Scientist: The target is a DUF3127 domain-containing protein from Bacteroidota.

Target sequence: MEIRGKIFQVLPLQSGVSQSSGREWKKQEYVLETNDQYPRKICFQLFGDKVDQYPVNVGDDVVVSVDIDSREYNGRWYTNISAWKIEKVGDMPPMVDSANIPPVDFIPSDPTQSNDDLPF

Starting minibinder: SPSEEEEEEEVKKLVARAERLLEILESGEYSEEVVKKVKKYIDYLFDVAENYPDRIQNILYMYMSQLQTFLALLKANQ

Colleague: All the structures and effects here are computed predictions, judged at the binding interface, rather than measurements.

Scientist: The first round is D43T. On the binder's second helix, Asp43 rests against the target's Ser18 and hydrogen-bonds to the backbone of Gln19. What does threonine do?

Colleague: The predicted effect is negative, so the starting design remains the template. Threonine keeps the Ser18 contact but drops the backbone bond, perhaps because its branched side chain offers less polar reach. Binder Asn58 also loses its hydrogen bonds.

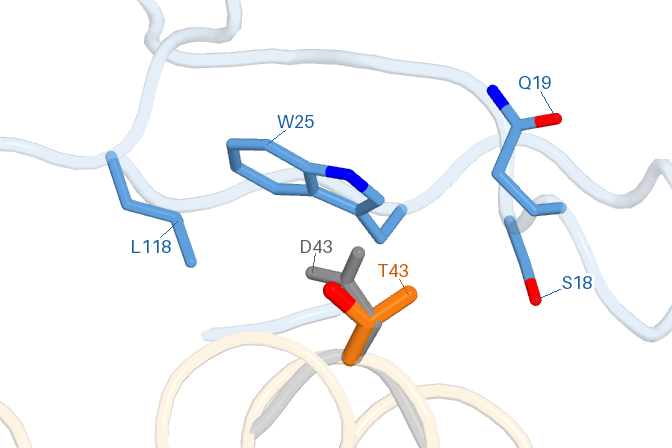
D43T near target Ser18, Gln19 and Trp25, with the old binder laid onto the new pose, the old side chain gray, the new one orange and target residues blue. Each close-up shows one of several predicted models, with close polar atoms joined by dashes; the discussion ignores those that don't recur across predictions.

Scientist: What about E50Q/D54E? Binder Glu50 forms a salt bridge with target Arg23, and Asp54, on the third helix, forms one with target Lys50.

Colleague: That pair is inferior to the template by the score. Glu54 still pairs with Lys50, but neutral Gln50 only lies against Arg23. Losing that charge pair is a plausible cause, though the edits aren't separated.

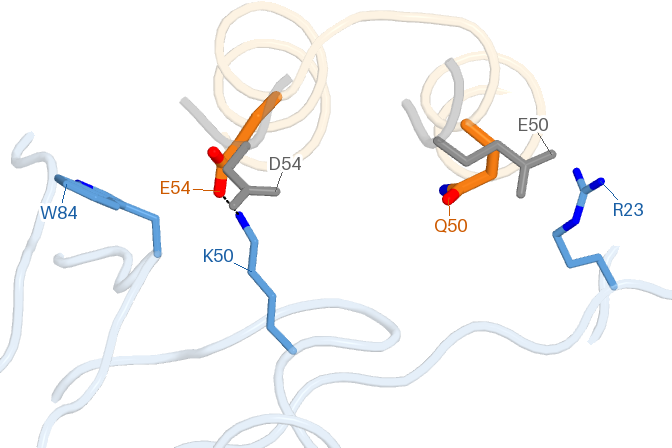
E50Q and D54E with target Arg23, Lys50 and Trp84.

Scientist: Next is Y44E/Q66F. Binder Tyr44 has no lasting contact with the target, while Gln66, on the third helix, hydrogen-bonds to target Asp69.

Colleague: This design is more likely to bind, by the model, and becomes the template. Phe66 spreads over the target strand at Asp69, Ser70 and Arg71 and also reaches Asn80, whereas Glu44 just grazes target Ser20. A flat ring covering that surface may be worth more than an exposed hydrogen bond, but the gain belongs to the pair.

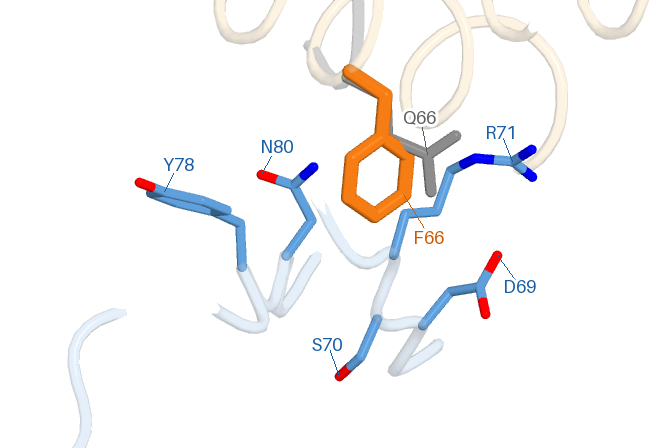
Q66F with target Asp69, Ser70, Arg71, Tyr78 and Asn80.

Scientist: And E19W/L74F? Glu19, on the binder's first helix, has a salt bridge to target Arg71, and binder Leu74 only brushes target Tyr73.

Colleague: The score is about level, so the template stays. Trp19 lies against Arg71, and Phe74 makes a backbone hydrogen bond with Tyr73. Aromatic rings can pair well with arginine, but the salt bridge goes, as does some packing by binder Leu22, Met62 and Met64. The gains and losses may cancel.

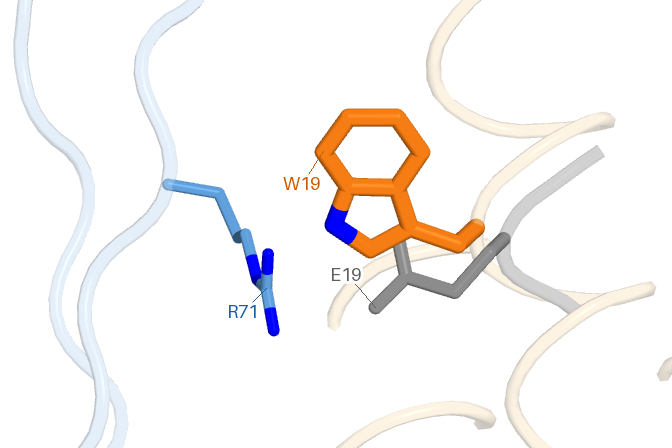
E19W beside target Arg71.

Scientist: Then D43Q/N58L. Binder Asp43 meets target Ser18 and Gln19. Asn58, on the third helix, hydrogen-bonds to target Asp67 and Ser82 and sits against Trp84.

Colleague: The predicted effect is strongly negative. Gln43 hardly reaches Ser18 and loses the Gln19 bond. Leu58 still touches Asp67, Ser82 and Trp84, but its side chain cannot hydrogen-bond. Covering an acid with hydrocarbon is probably costly, although either edit could be responsible.

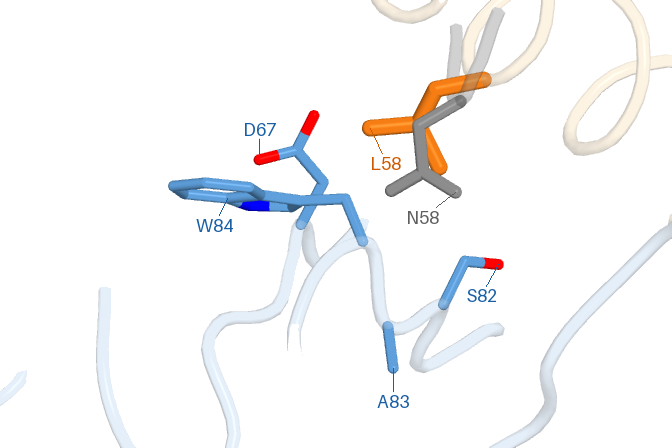
N58L with target Asp67, Ser82 and Trp84.

Scientist: What does S65T do? Ser65, midway along the binder's third helix, hydrogen-bonds to target Gln45.

Colleague: It leaves the design about as likely to bind, by the model, and isn't kept. Threonine preserves the bond and adds packing against target Gln45 and Asn80. There seems to be room for the extra methyl group, but little reward for it.

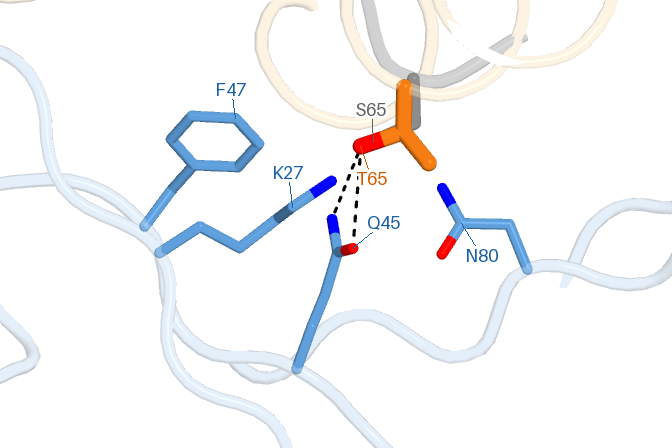
S65T among target Lys27, Gln45, Phe47 and Asn80.

Scientist: Now M62Y. On the same helix, binder Met62 lies across target Asp67, Ile68, Asp69 and Ser82.

Colleague: Tyrosine is far inferior by the score. It gains a hydrogen bond to target Arg71, but of the old contacts it keeps only Asp69, and binder Asn58 loses its bonds to Ser82. Flexible methionine probably molds itself to these strands in a way the rigid ring cannot.

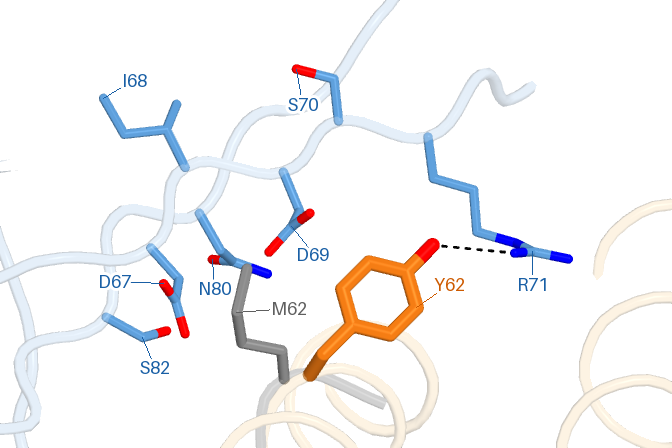
M62Y with target Asp67, Ile68, Asp69, Arg71 and Ser82.

Scientist: How about L22A/F70M? Binder Leu22 leans on target Arg71, and Phe70 covers target Arg71, Glu72, Tyr73 and Tyr78.

Colleague: By the model, that design is much less likely to bind. Ala22 makes no stable contact, and Met70 retains only Tyr73. Binder Phe66 also slips off Asp69 and Ser70. Together the edits strip nonpolar cover from around Arg71, which likely loosens this whole patch.

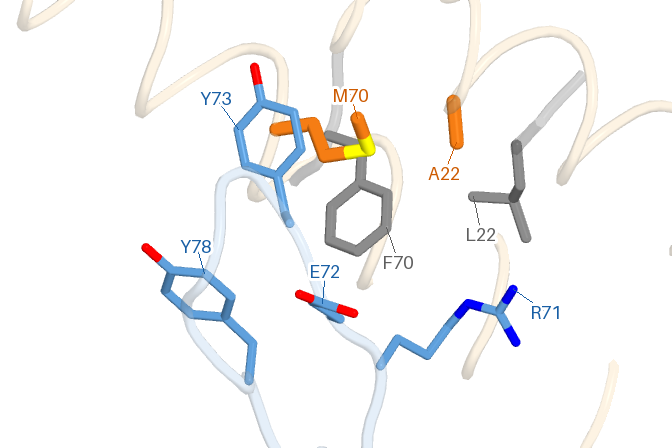
L22A and F70M with target Arg71, Glu72, Tyr73 and Tyr78.

Scientist: Next, N77K. Asn77, at the binder's C-terminal end, only skims target Tyr73 and Asn74.

Colleague: The predicted effect is neutral, and the template stands. Lysine makes the same glancing contacts, so this position probably lies too far out on the rim for the added charge to matter.

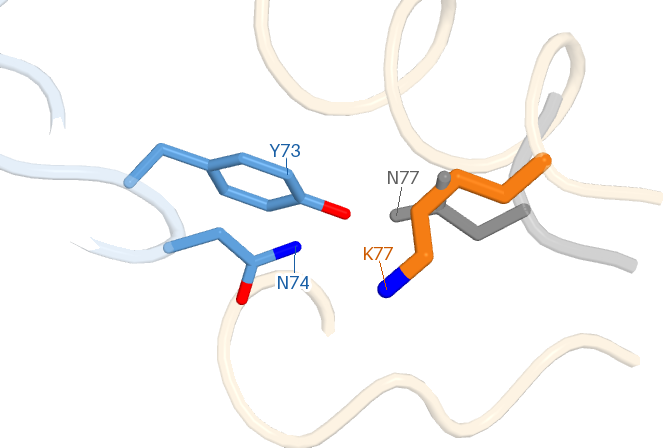
N77K near target Tyr73 and Asn74.

Scientist: And L25F/F46I? Leu25, on the binder's first helix, grazes target Tyr73. Phe46, on the second, rests on target Glu24 and Trp25.

Colleague: They tie with the template by the score and aren't carried forward. Phe25 makes fuller contact with Tyr73, while Ile46 keeps Trp25 and trades Glu24 for Ser18 and Arg23. Binder Ser65 loses its bond to Gln45. Both sites may tolerate different hydrophobic shapes, or one edit may offset the other.

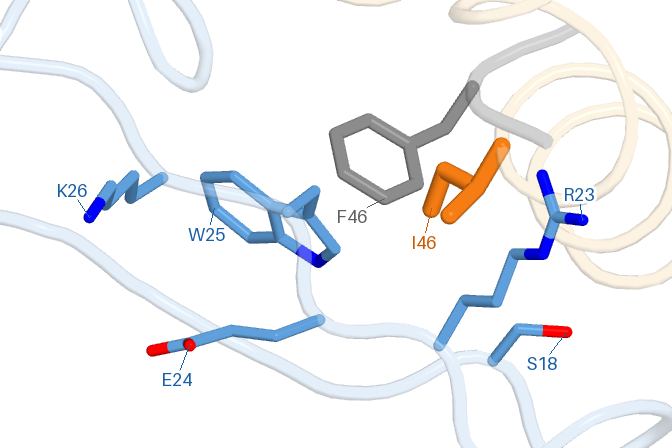
F46I with target Ser18, Arg23, Glu24 and Trp25.

Scientist: What about E26L/F66V? Binder Glu26 forms a salt bridge with target Arg71, and Phe66 spans target Asp69, Ser70, Arg71 and Asn80.

Colleague: Here the predicted effect is negative. Leu26 gives up the salt bridge and lies against target Tyr73, and the small Val66 reaches only Asn80. Both withdraw from Arg71. That fits a need for a broad side chain at 66, though the lost charge could matter too.

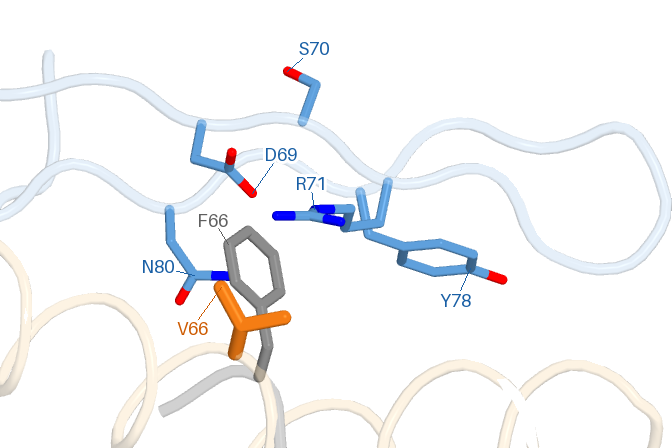
F66V with target Asp69, Ser70, Arg71, Tyr78 and Asn80.

Scientist: Now N58E alone. In the template, binder Asn58 still hydrogen-bonds to target Asp67 and Ser82, against Trp84.

Colleague: It is far less likely to bind, by the model, which finds no reliable placement for the binder. That leaves no new contacts to read. Glutamate would bring a negative charge next to Asp67 and remove the amide's hydrogen-bond donor, so repulsion is a reasonable inference.

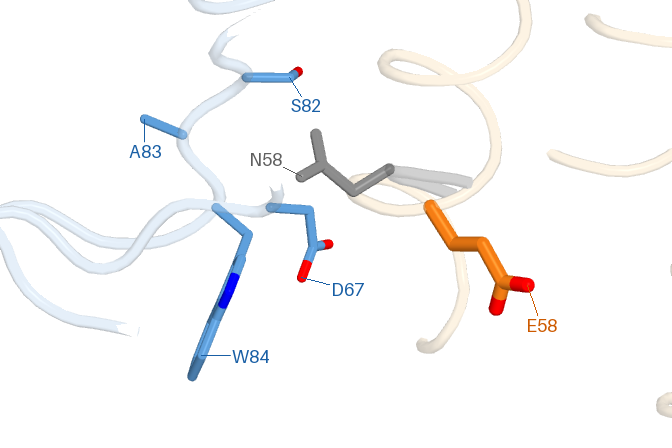
N58E laid onto the earlier design's pose, with target Asp67, Ser82 and Trp84.

Scientist: Then L25M/S65A. Binder Leu25 is in faint contact with target Tyr73, and Ser65 has its hydrogen bond to target Gln45.

Colleague: The pair is superior by the score and becomes the template. Met25 makes a backbone hydrogen bond with Tyr73, and Ala65 settles against target Phe47 and Asn80. Elsewhere, binder Tyr63 bonds to target Arg71 and Asp43 to Trp25, while Asn58 lets go of Asp67. The Gln45 bond appears dispensable, and alanine suits a helix, but neither edit can be credited alone.

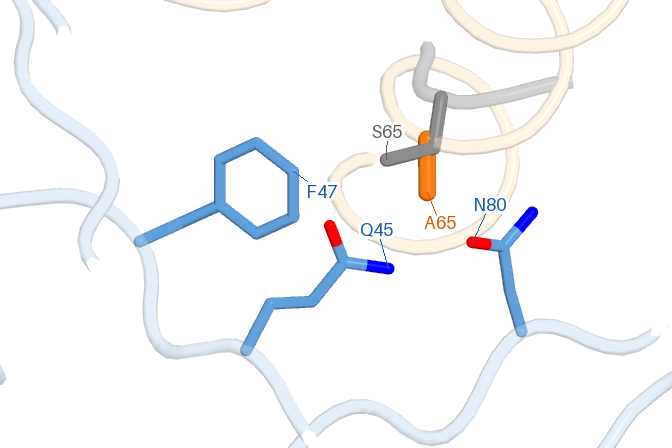
S65A with target Gln45, Phe47 and Asn80.

Scientist: How does E50I/N58L fare? Binder Glu50 pairs with target Arg23 but also sits near the like-charged Asp49. Binder Asn58 now just rests on target Trp84.

Colleague: The predicted effect is sharply negative, and no trustworthy pose emerges. Isoleucine would remove any repulsion from Asp49, but also the salt bridge, and leucine would offer nearby Asp67 no polar partner. Both edits resemble earlier setbacks, though neither is tested alone.

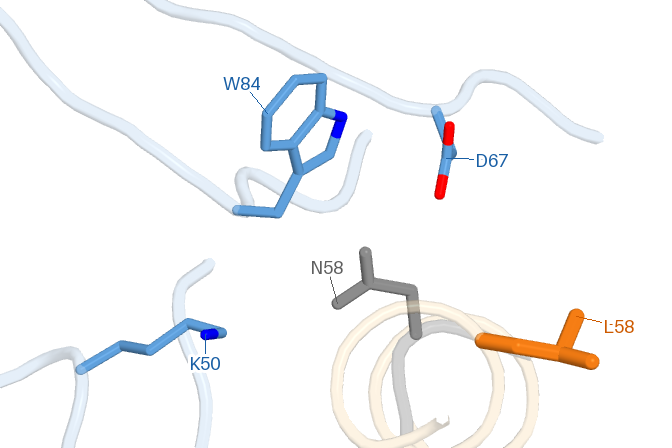
N58L laid onto the earlier design's pose, with target Lys50, Asp67 and Trp84.

Scientist: What about D43N? Binder Asp43 currently touches target Ser18 and hydrogen-bonds to Trp25.

Colleague: The score hardly moves, so aspartate stays. Asparagine keeps the Trp25 bond, though not the Ser18 packing. Given threonine's result on the starting design, a short side chain with aspartate's shape may matter more here than its charge.

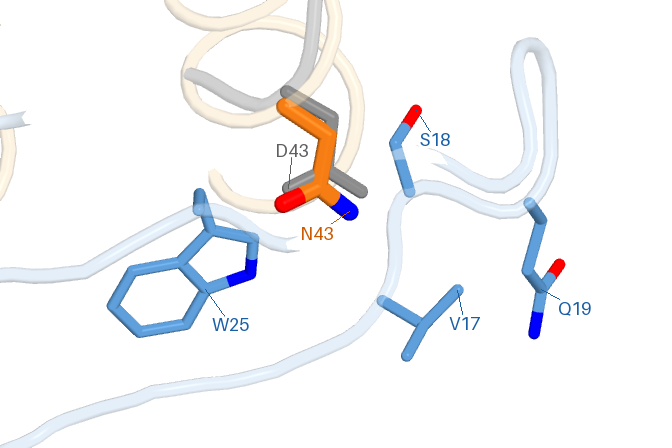
D43N with target Ser18, Gln19 and Trp25.

Scientist: And N58R? Binder Asn58 sits against target Trp84, with no bond to Asp67.

Colleague: Arginine makes the design more likely to bind, by the model, and is kept. It stays on Trp84 and forms a salt bridge with Asp67. Its long side chain can lie along the ring while its positive tip meets the acid. That would also explain why glutamate and both leucine designs fare poorly.

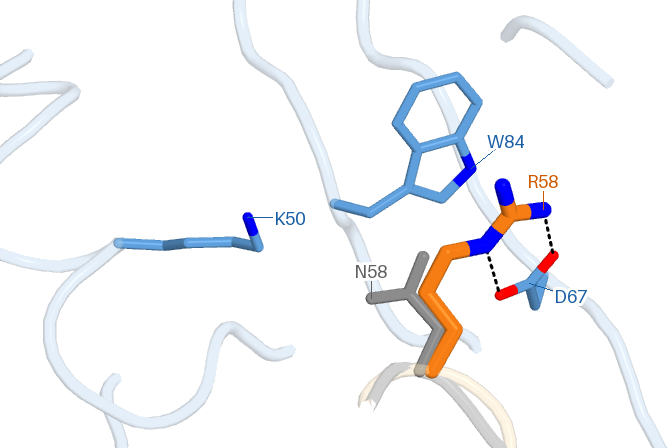
N58R with target Lys50, Asp67 and Trp84.

Scientist: Which design is best overall?

Colleague: This last one, carrying L25M/Y44E/N58R/S65A/Q66F. It is far superior to the start by the score, and its predicted interface is confident.

Final sequence: SPSEEEEEEEVKKLVARAERLLEIMESGEYSEEVVKKVKKYIDELFDVAENYPDRIQRILYMYMAFLQTFLALLKANQ

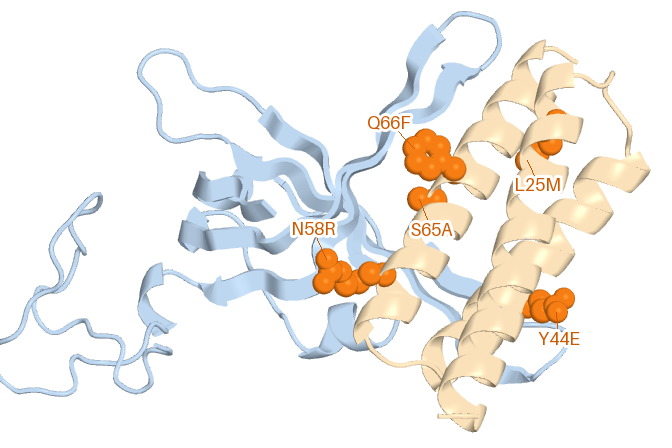
The final complex, with the target pale blue, the binder pale orange and side chains that differ from the start as orange spheres.

Scientist: So what does this target want from a binder?

Colleague: The predictions favor a third helix laid across the target's strands. The clearest preferences are arginine at binder position 58, meeting target Asp67 and Trp84, and flexible methionine at 62, over Asp67 through Asp69. The favored designs also keep broad aromatic rings at 66 and 70, with Leu22, around target Arg71, plus a small Ala65 by Phe47 and Met25 by Tyr73, though that evidence comes from paired edits.

On the second helix, they favor aspartate or asparagine at 43 and an acid at 50 facing target Arg23. Binder position 77 looks permissive, and 19, 46 and 74 may be too. They disfavor an acid or leucine at 58, tyrosine at 62, threonine at 43, and trimming the side chains that cover target Arg71.